# Editing a minibinder against an RrF2 family regulator

The binder covers a patch of an RrF2 family transcriptional regulator from Gammaproteobacteria. This surface combines a helical face with neighbouring strands and loops, and mixes small, hydrophobic and charged side chains.

Target sequence: MNSLINISEGTSLAIHGLGLLAQQAPQRLSVKAAAQRLSASEAHLAKVFGKLQKQGWVNSTRGPAGGFSLSVSPDELTFLDVYELFQEKIHMNACPLGRSCCPFDDCMFDGRIHKLNLEVYNTLKNTTITDLNSADKERR

Starting binder, 68 residues: GGEEILDAVFDLHMGGRTEDAFEILMKVEESELDDLDDWQVIMMKALLREIREKYPSEKINELIDYLN

The two are predicted to dock like this:
Amino acid sequence: MNSLINISEGTSLAIHGLGLLAQQAPQRLSVKAAAQRLSASEAHLAKVFGKLQKQGWVNSTRGPAGGFSLSVSPDELTFLDVYELFQEKIHMNACPLGRSCCPFDDCMFDGRIHKLNLEVYNTLKNTTITDLNSADKERR
Amino acid sequence: GGEEILDAVFDLHMGGRTEDAFEILMKVEESELDDLDDWQVIMMKALLREIREKYPSEKINELIDYLN
């Protein structure tokens, strides 16, 4: 919650939910089962999955055999994609102090904060939903 | 319509005002939910089940059955 990179609950649920769908593929996963595994509100996760469906990343089927499955390859869906869907787009060239126009000729940070931001950005951009499952296997 | 009801009930319940969400549901006509798409039905049924845990009600059972 209080990290320098603010990941919303919705973003977190989306990433972990997509990870569960990838893990269970090709079997469909109900929102109830996913919510139980994530210890999350079923209604909240349903809202998150609804947004993912509108984006075209998951699909759903009604009825007793219903549930959710991925509509896109988890290899091509990055943490950055999910972050920017649920939160605002990351601006890599923004002043670390929030100024749109700087009256000084030289930045006191001399690009150091930009380099840190770029590393975080690239990590999110290069981490896929598939990588989530690989990291889980390595820890087991 | 149904989307407005869904959004209101969701916001109240997730904000800890589950009794207020319940009171809205007691006044809902089943036909007001007819414009919900498949996804919104899934979400509404999940909300109904969560609220029913705190406020058991035959009205909620009827709404769930209607959405099936």

All structures and binding effects here are computational predictions, with no experimental measurements behind them. Each round edits the best design so far and is judged against it. Edited residues always belong to the binder.

## Round 1: Phe10Met and Glu50Pro

Phe10, in the binder's first helix, rests against target Ala43, His44 and Lys47. Glu50, in its fourth helix, hydrogen-bonds to target Ser41 and the backbone of Glu42 and Ala43.

Predicted affinity decreases sharply, and no reliable complex emerges. Proline cannot reproduce those bonds and may distort the helix, though losing the aromatic ring could also contribute.

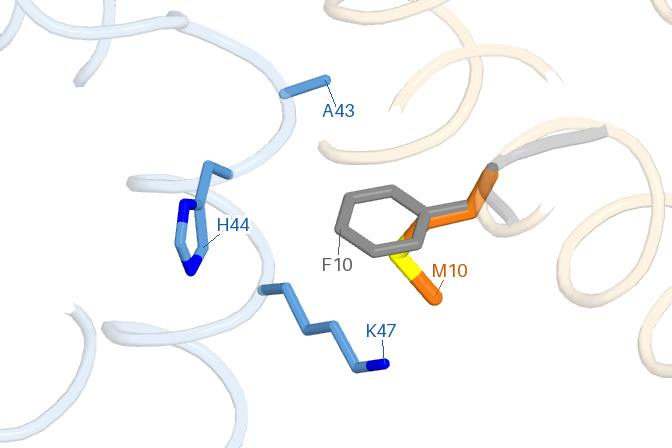
Phe10Met, overlaid on the earlier pose beside target Ala43, His44 and Lys47, with the old side chain gray, the new orange and the target blue. Throughout, dashed lines are the polar contacts of just the one model drawn; a bond that most other predictions lack is treated as absent in the text.

## Round 2: Phe10Trp and Ile42Lys

Phe10 lies on the target's helical face, while Ile42, in the fourth helix, grazes target Val31.

Computed binding goes down steeply, leaving the placement uncertain. Tryptophan may be too large, or lysine may bring charge into a hydrophobic spot.

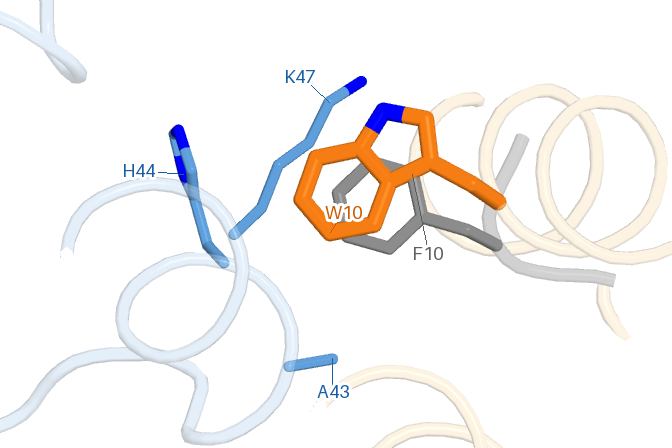
Phe10Trp beside target Ala43, His44 and Lys47.

## Round 3: Ala46Gly and Arg49Thr

In the fourth helix, binder Ala46 touches target Glu42 and Ala43, and Arg49 forms a salt bridge with that glutamate.

The pair is predicted to impair binding, with no dependable docking arrangement. Threonine cannot make the bridge, and glycine probably loosens the helix.

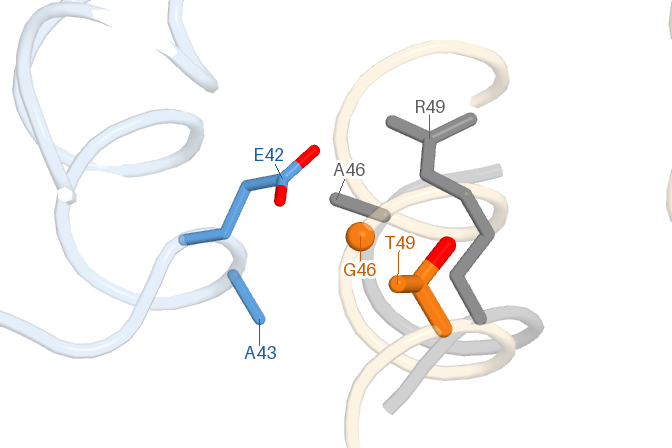
Ala46Gly and Arg49Thr near target Glu42 and Ala43.

## Round 4: Phe10Tyr and Leu33Phe

Phe10 contacts target Ala43, His44 and Lys47. Leu33, in the third helix, has no lasting contact with the target.

Predicted affinity increases greatly, and both edits are kept. Tyr10 touches the same residues, and Phe33 stays off the interface. Elsewhere, binder Leu36 gains a backbone hydrogen bond to target Arg62, while binder Asp38 and Val41 meet target Thr61 and Arg62, respectively. The binder may sit better against this region, but neither edit can be credited alone.

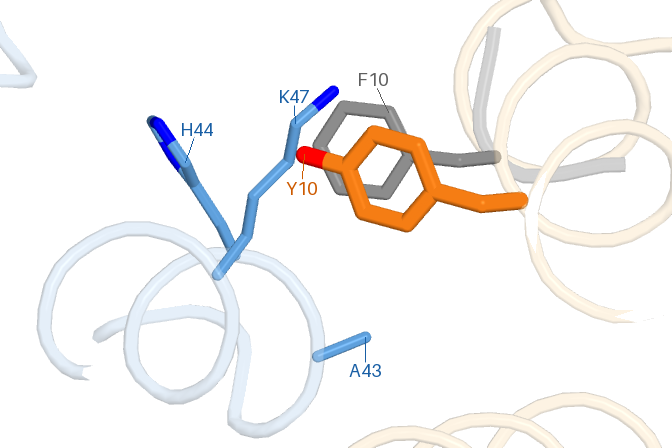
Phe10Tyr beside target Ala43, His44 and Lys47.

## Round 5: Lys45Met

Lys45, in the fourth helix, only brushes target Gly63.

The modelled interaction gets stronger, so the edit is carried forward. Met45 makes no persistent target contact, which leaves the gain unexplained. Removing a positive charge near target Arg62 is one possibility.

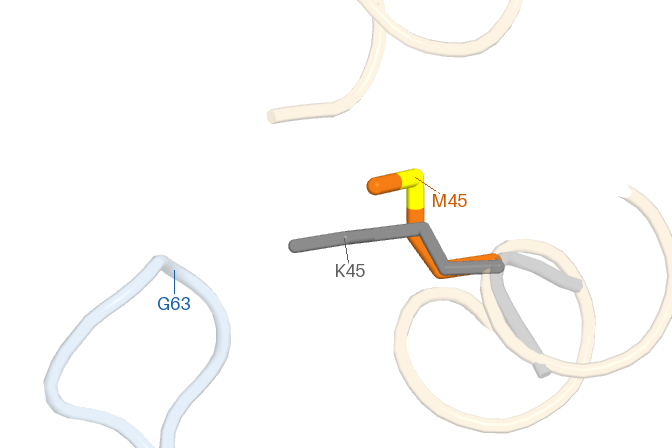
Lys45Met near target Gly63.

## Round 6: Tyr10Val and Ile42Val

In the best design so far, Tyr10 touches target Ala43 and Lys47, and Ile42 nestles among target Val31, Arg62, Gly67 and Phe68.

Computed binding goes down substantially, and the complex is poorly defined. Both side chains shrink, plausibly leaving gaps at either site.

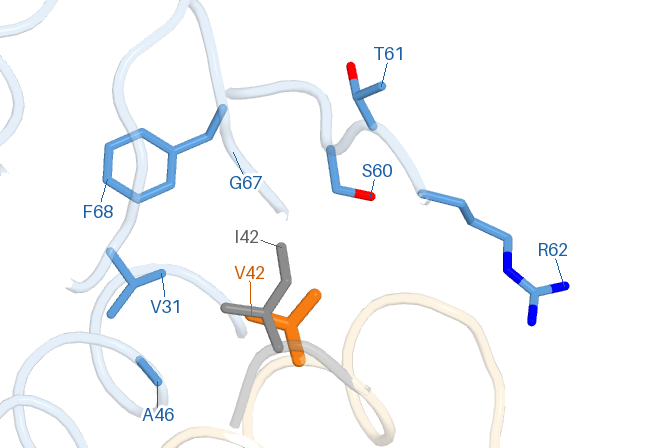
Ile42Val among target residues including Val31, Arg62, Gly67 and Phe68.

## Round 7: Ile42Arg

This time Ile42 alone changes, in its largely hydrophobic niche by target Val31 and Phe68.

The edit is predicted to impair binding severely, and no trustworthy pose results. A long, positive side chain probably fits badly there, especially beside target Arg62.

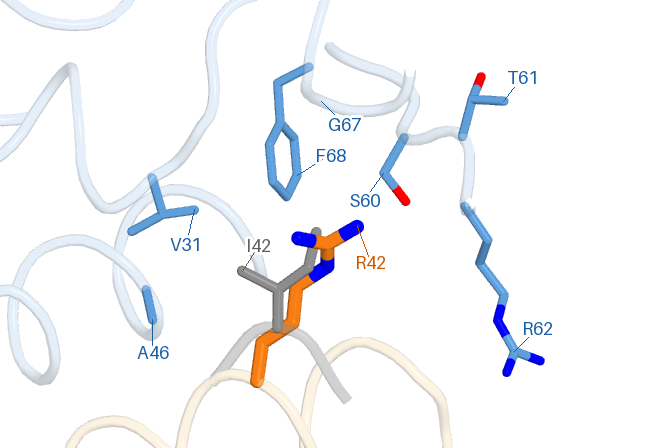
Ile42Arg among target residues including Val31, Arg62, Gly67 and Phe68.

## Round 8: Tyr10Phe and Leu36Lys

Tyr10 leans on target Ala43 and Lys47. Leu36, in a loop, bonds to target Arg62 through its backbone.

Predicted affinity is essentially unchanged, and neither edit is kept. Phe10 retains those contacts and adds target His44, while Lys36 preserves the backbone bond. Unless the edits offset each other, the tyrosine hydroxyl seems dispensable.

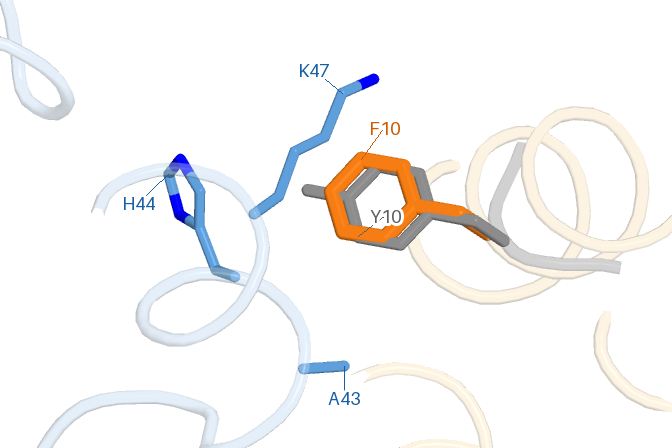
Tyr10Phe beside target Ala43, His44 and Lys47.

## Round 9: Ile42Trp and Ala46Asn

Ile42 fills the niche by target Val31 and Phe68, and binder Ala46 sits against target Glu42 and Ala43.

The modelled interaction gets much weaker, with no convincing bound arrangement. Either larger side chain could crowd this closely fitted helix face.

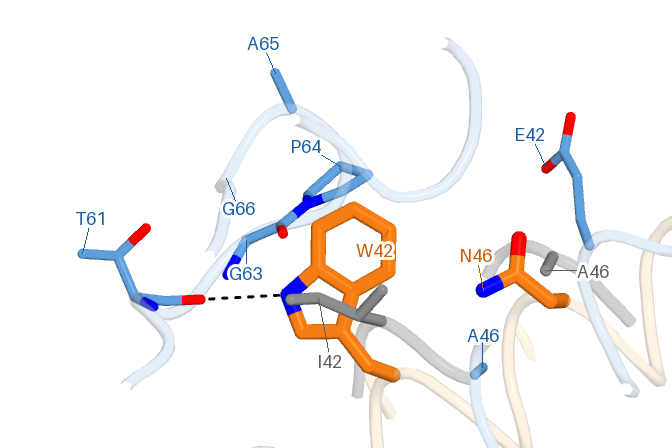
Ile42Trp and Ala46Asn near target residues including Glu42, Ala46, Thr61 and Pro64.

## Round 10: Met43Phe

Met43, in the fourth helix, lies against target Ala46 and Lys47.

Computed binding holds about level, so Met43 stays. Phe43 keeps both contacts and reaches target Ala43, but binder Asp38 loses a hydrogen bond to the backbone of target Arg62. Gains and losses may cancel.

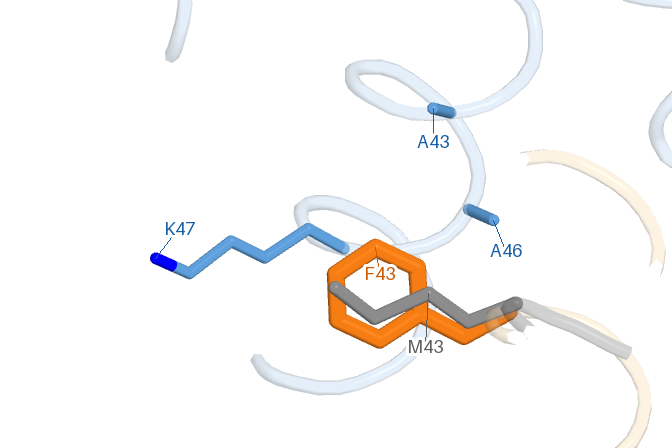
Met43Phe beside target Ala43, Ala46 and Lys47.

## Round 11: Leu36Phe

Leu36 engages target Arg62 through its backbone hydrogen bond.

The edit is predicted to improve binding and is retained. Phe36 makes the same bond, while binder Trp39 gains contact with target Lys47, and binder Met43 with target Ala43. The ring itself does not pack against the target, so it may act by steadying the loop before the fourth helix.

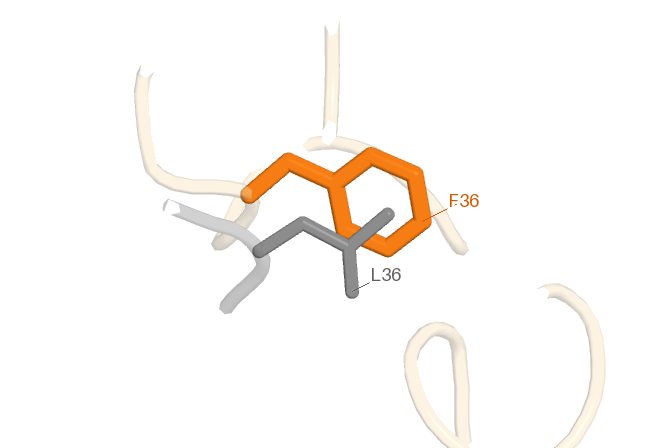
Close-up of Leu36Phe, with no target residue near enough to draw.

## Round 12: Ile42Met and Ala46Leu

Ile42 contacts target Val31, Arg62, Gly67 and Phe68, while binder Ala46 touches target Glu42.

Predicted affinity decreases markedly. Met42 retains only target Phe68, although Leu46 adds target Ala43. Backbone hydrogen bonds from binder Phe36 to target Arg62 and binder Trp39 to target Ser60 disappear. The altered shapes may lever the helix away from the strand and loop.

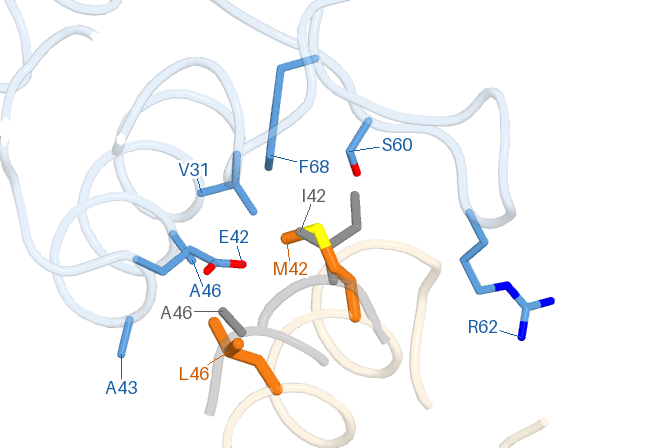
Ile42Met and Ala46Leu near target residues including Val31, Glu42, Ala43 and Phe68.

## Round 13: Asp38Glu and Glu50Lys

Asp38, early in the fourth helix, touches target Thr61 and holds Arg62 by a salt bridge and a hydrogen bond. Glu50 bonds to target Ser41 and the backbone of Glu42 and Ala43.

Computed binding goes down heavily. Glu38 merely touches Arg62, and Lys50 has no stable partner. Glutamate may be too long at the first site, and lysine cannot accept hydrogen bonds from backbone amides at the second.

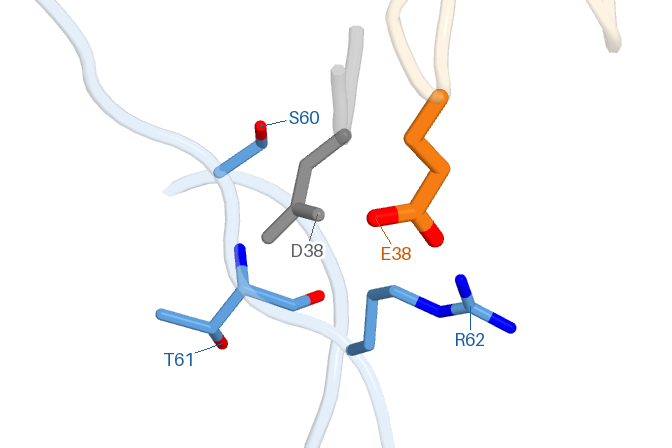
Asp38Glu near target Ser60, Thr61 and Arg62.

## Round 14: Met14His and Asn68Ser

Met14, in the first helix, touches target His44. Asn68, the binder's last residue, skims target Pro64.

The modelled interaction stays much the same, and both edits are set aside. His14 keeps its predecessor's contact, while Ser68 makes none consistently. These peripheral positions appear tolerant.

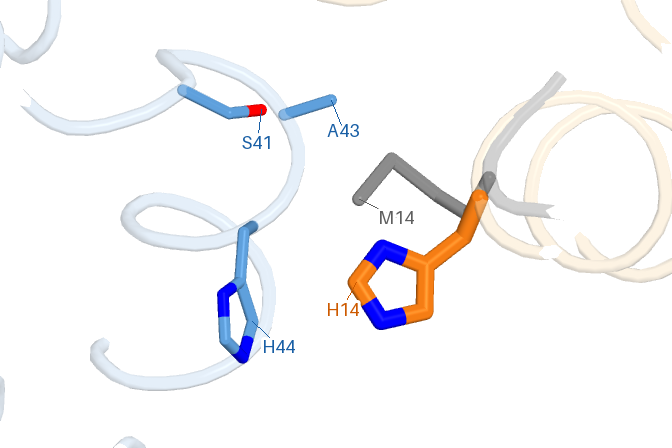
Met14His near target Ser41, Ala43 and His44.

## Round 15: Glu29Asp and Phe36Trp

Glu29 occupies a loop without regular target contact, and Phe36 supplies the backbone bond to target Arg62.

Predicted affinity decreases. Asp29 remains off the interface and Trp36 keeps the bond, but binder Trp39 loses its hydrogen bond to the backbone of target Ala46 and its contact with Lys47. Either loop edit could have shifted it.

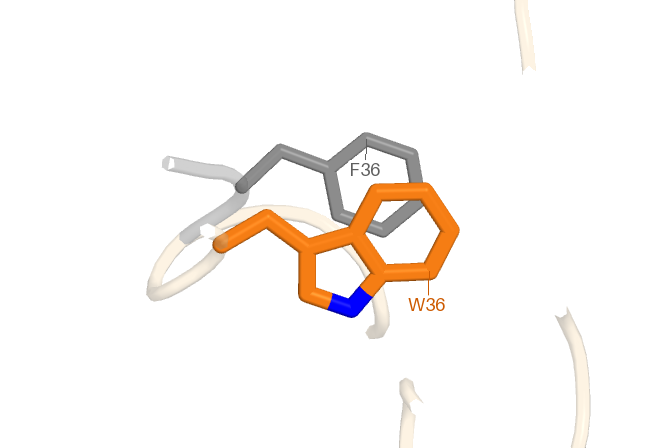
Close-up of Phe36Trp, with no target residue close enough to show.

## Round 16: Asn68Ser

Asn68, in glancing contact with target Pro64, now changes alone.

Computed binding scarcely moves, and the edit is not adopted. Ser68 loses that contact, suggesting it contributes little.

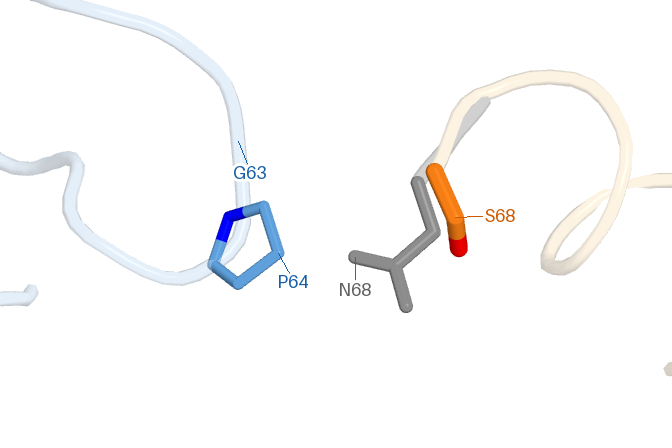
Asn68Ser near target Gly63 and Pro64.

## Round 17: Leu47Tyr

Leu47, in the fourth helix, rests on target Ala43.

The modelled interaction gets weaker. Tyr47 still touches Ala43, and binder Asp7 gains a salt bridge with target Lys47. However, binder Trp39 loses its hydrogen bond to target Ala46, and binder Met43 leaves target Ala43. The larger ring probably disturbs the fit of its neighbours.

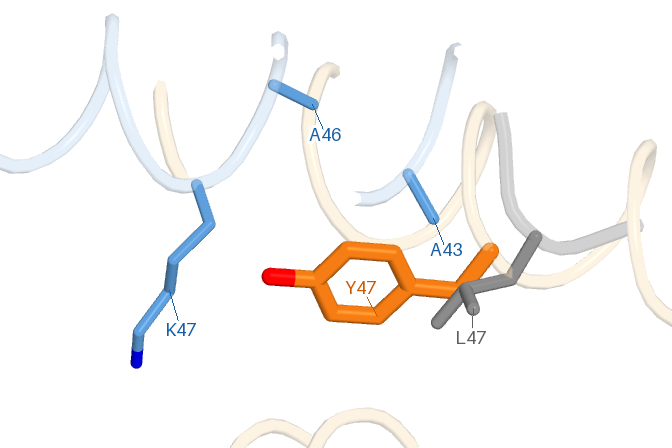
Leu47Tyr beside target Ala43, Ala46 and Lys47.

## What this target wants from a binder

The overall best design comes from round 11 and carries Phe10Tyr, Leu33Phe, Leu36Phe and Lys45Met. Its predicted binding is far stronger than the starting design's, and its interface is modelled with confidence.

Final sequence: GGEEILDAVYDLHMGGRTEDAFEILMKVEESEFDDFDDWQVIMMMALLREIREKYPSEKINELIDYLN

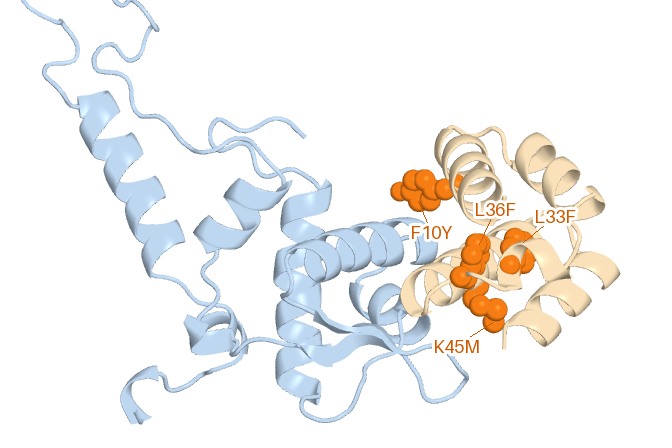
The final complex, with the target pale blue, the binder pale orange and side chains that differ from the start as orange spheres.

The predictions favor a closely fitted fourth helix with polar anchors: binder Asp38 at target Arg62, Arg49 at target Glu42, and Glu50 at target Ser41 and the adjoining backbone. Between them, they favor isoleucine at binder position 42, alanine at 46, leucine at 47, and methionine or phenylalanine at 43. Binder Trp39, never edited, packs against target Lys47, Gly50 and Phe68 and hydrogen-bonds to target Ala46 and Ser60.

Around this core, the predictions favor tyrosine or phenylalanine at binder position 10, phenylalanine at 36 and methionine at 45, the last two apparently acting indirectly. They disfavor positive charge at 42 and extra bulk at 47. On the less certain evidence of paired edits, they also argue against resizing 42 or 46 and replacing the polar anchors.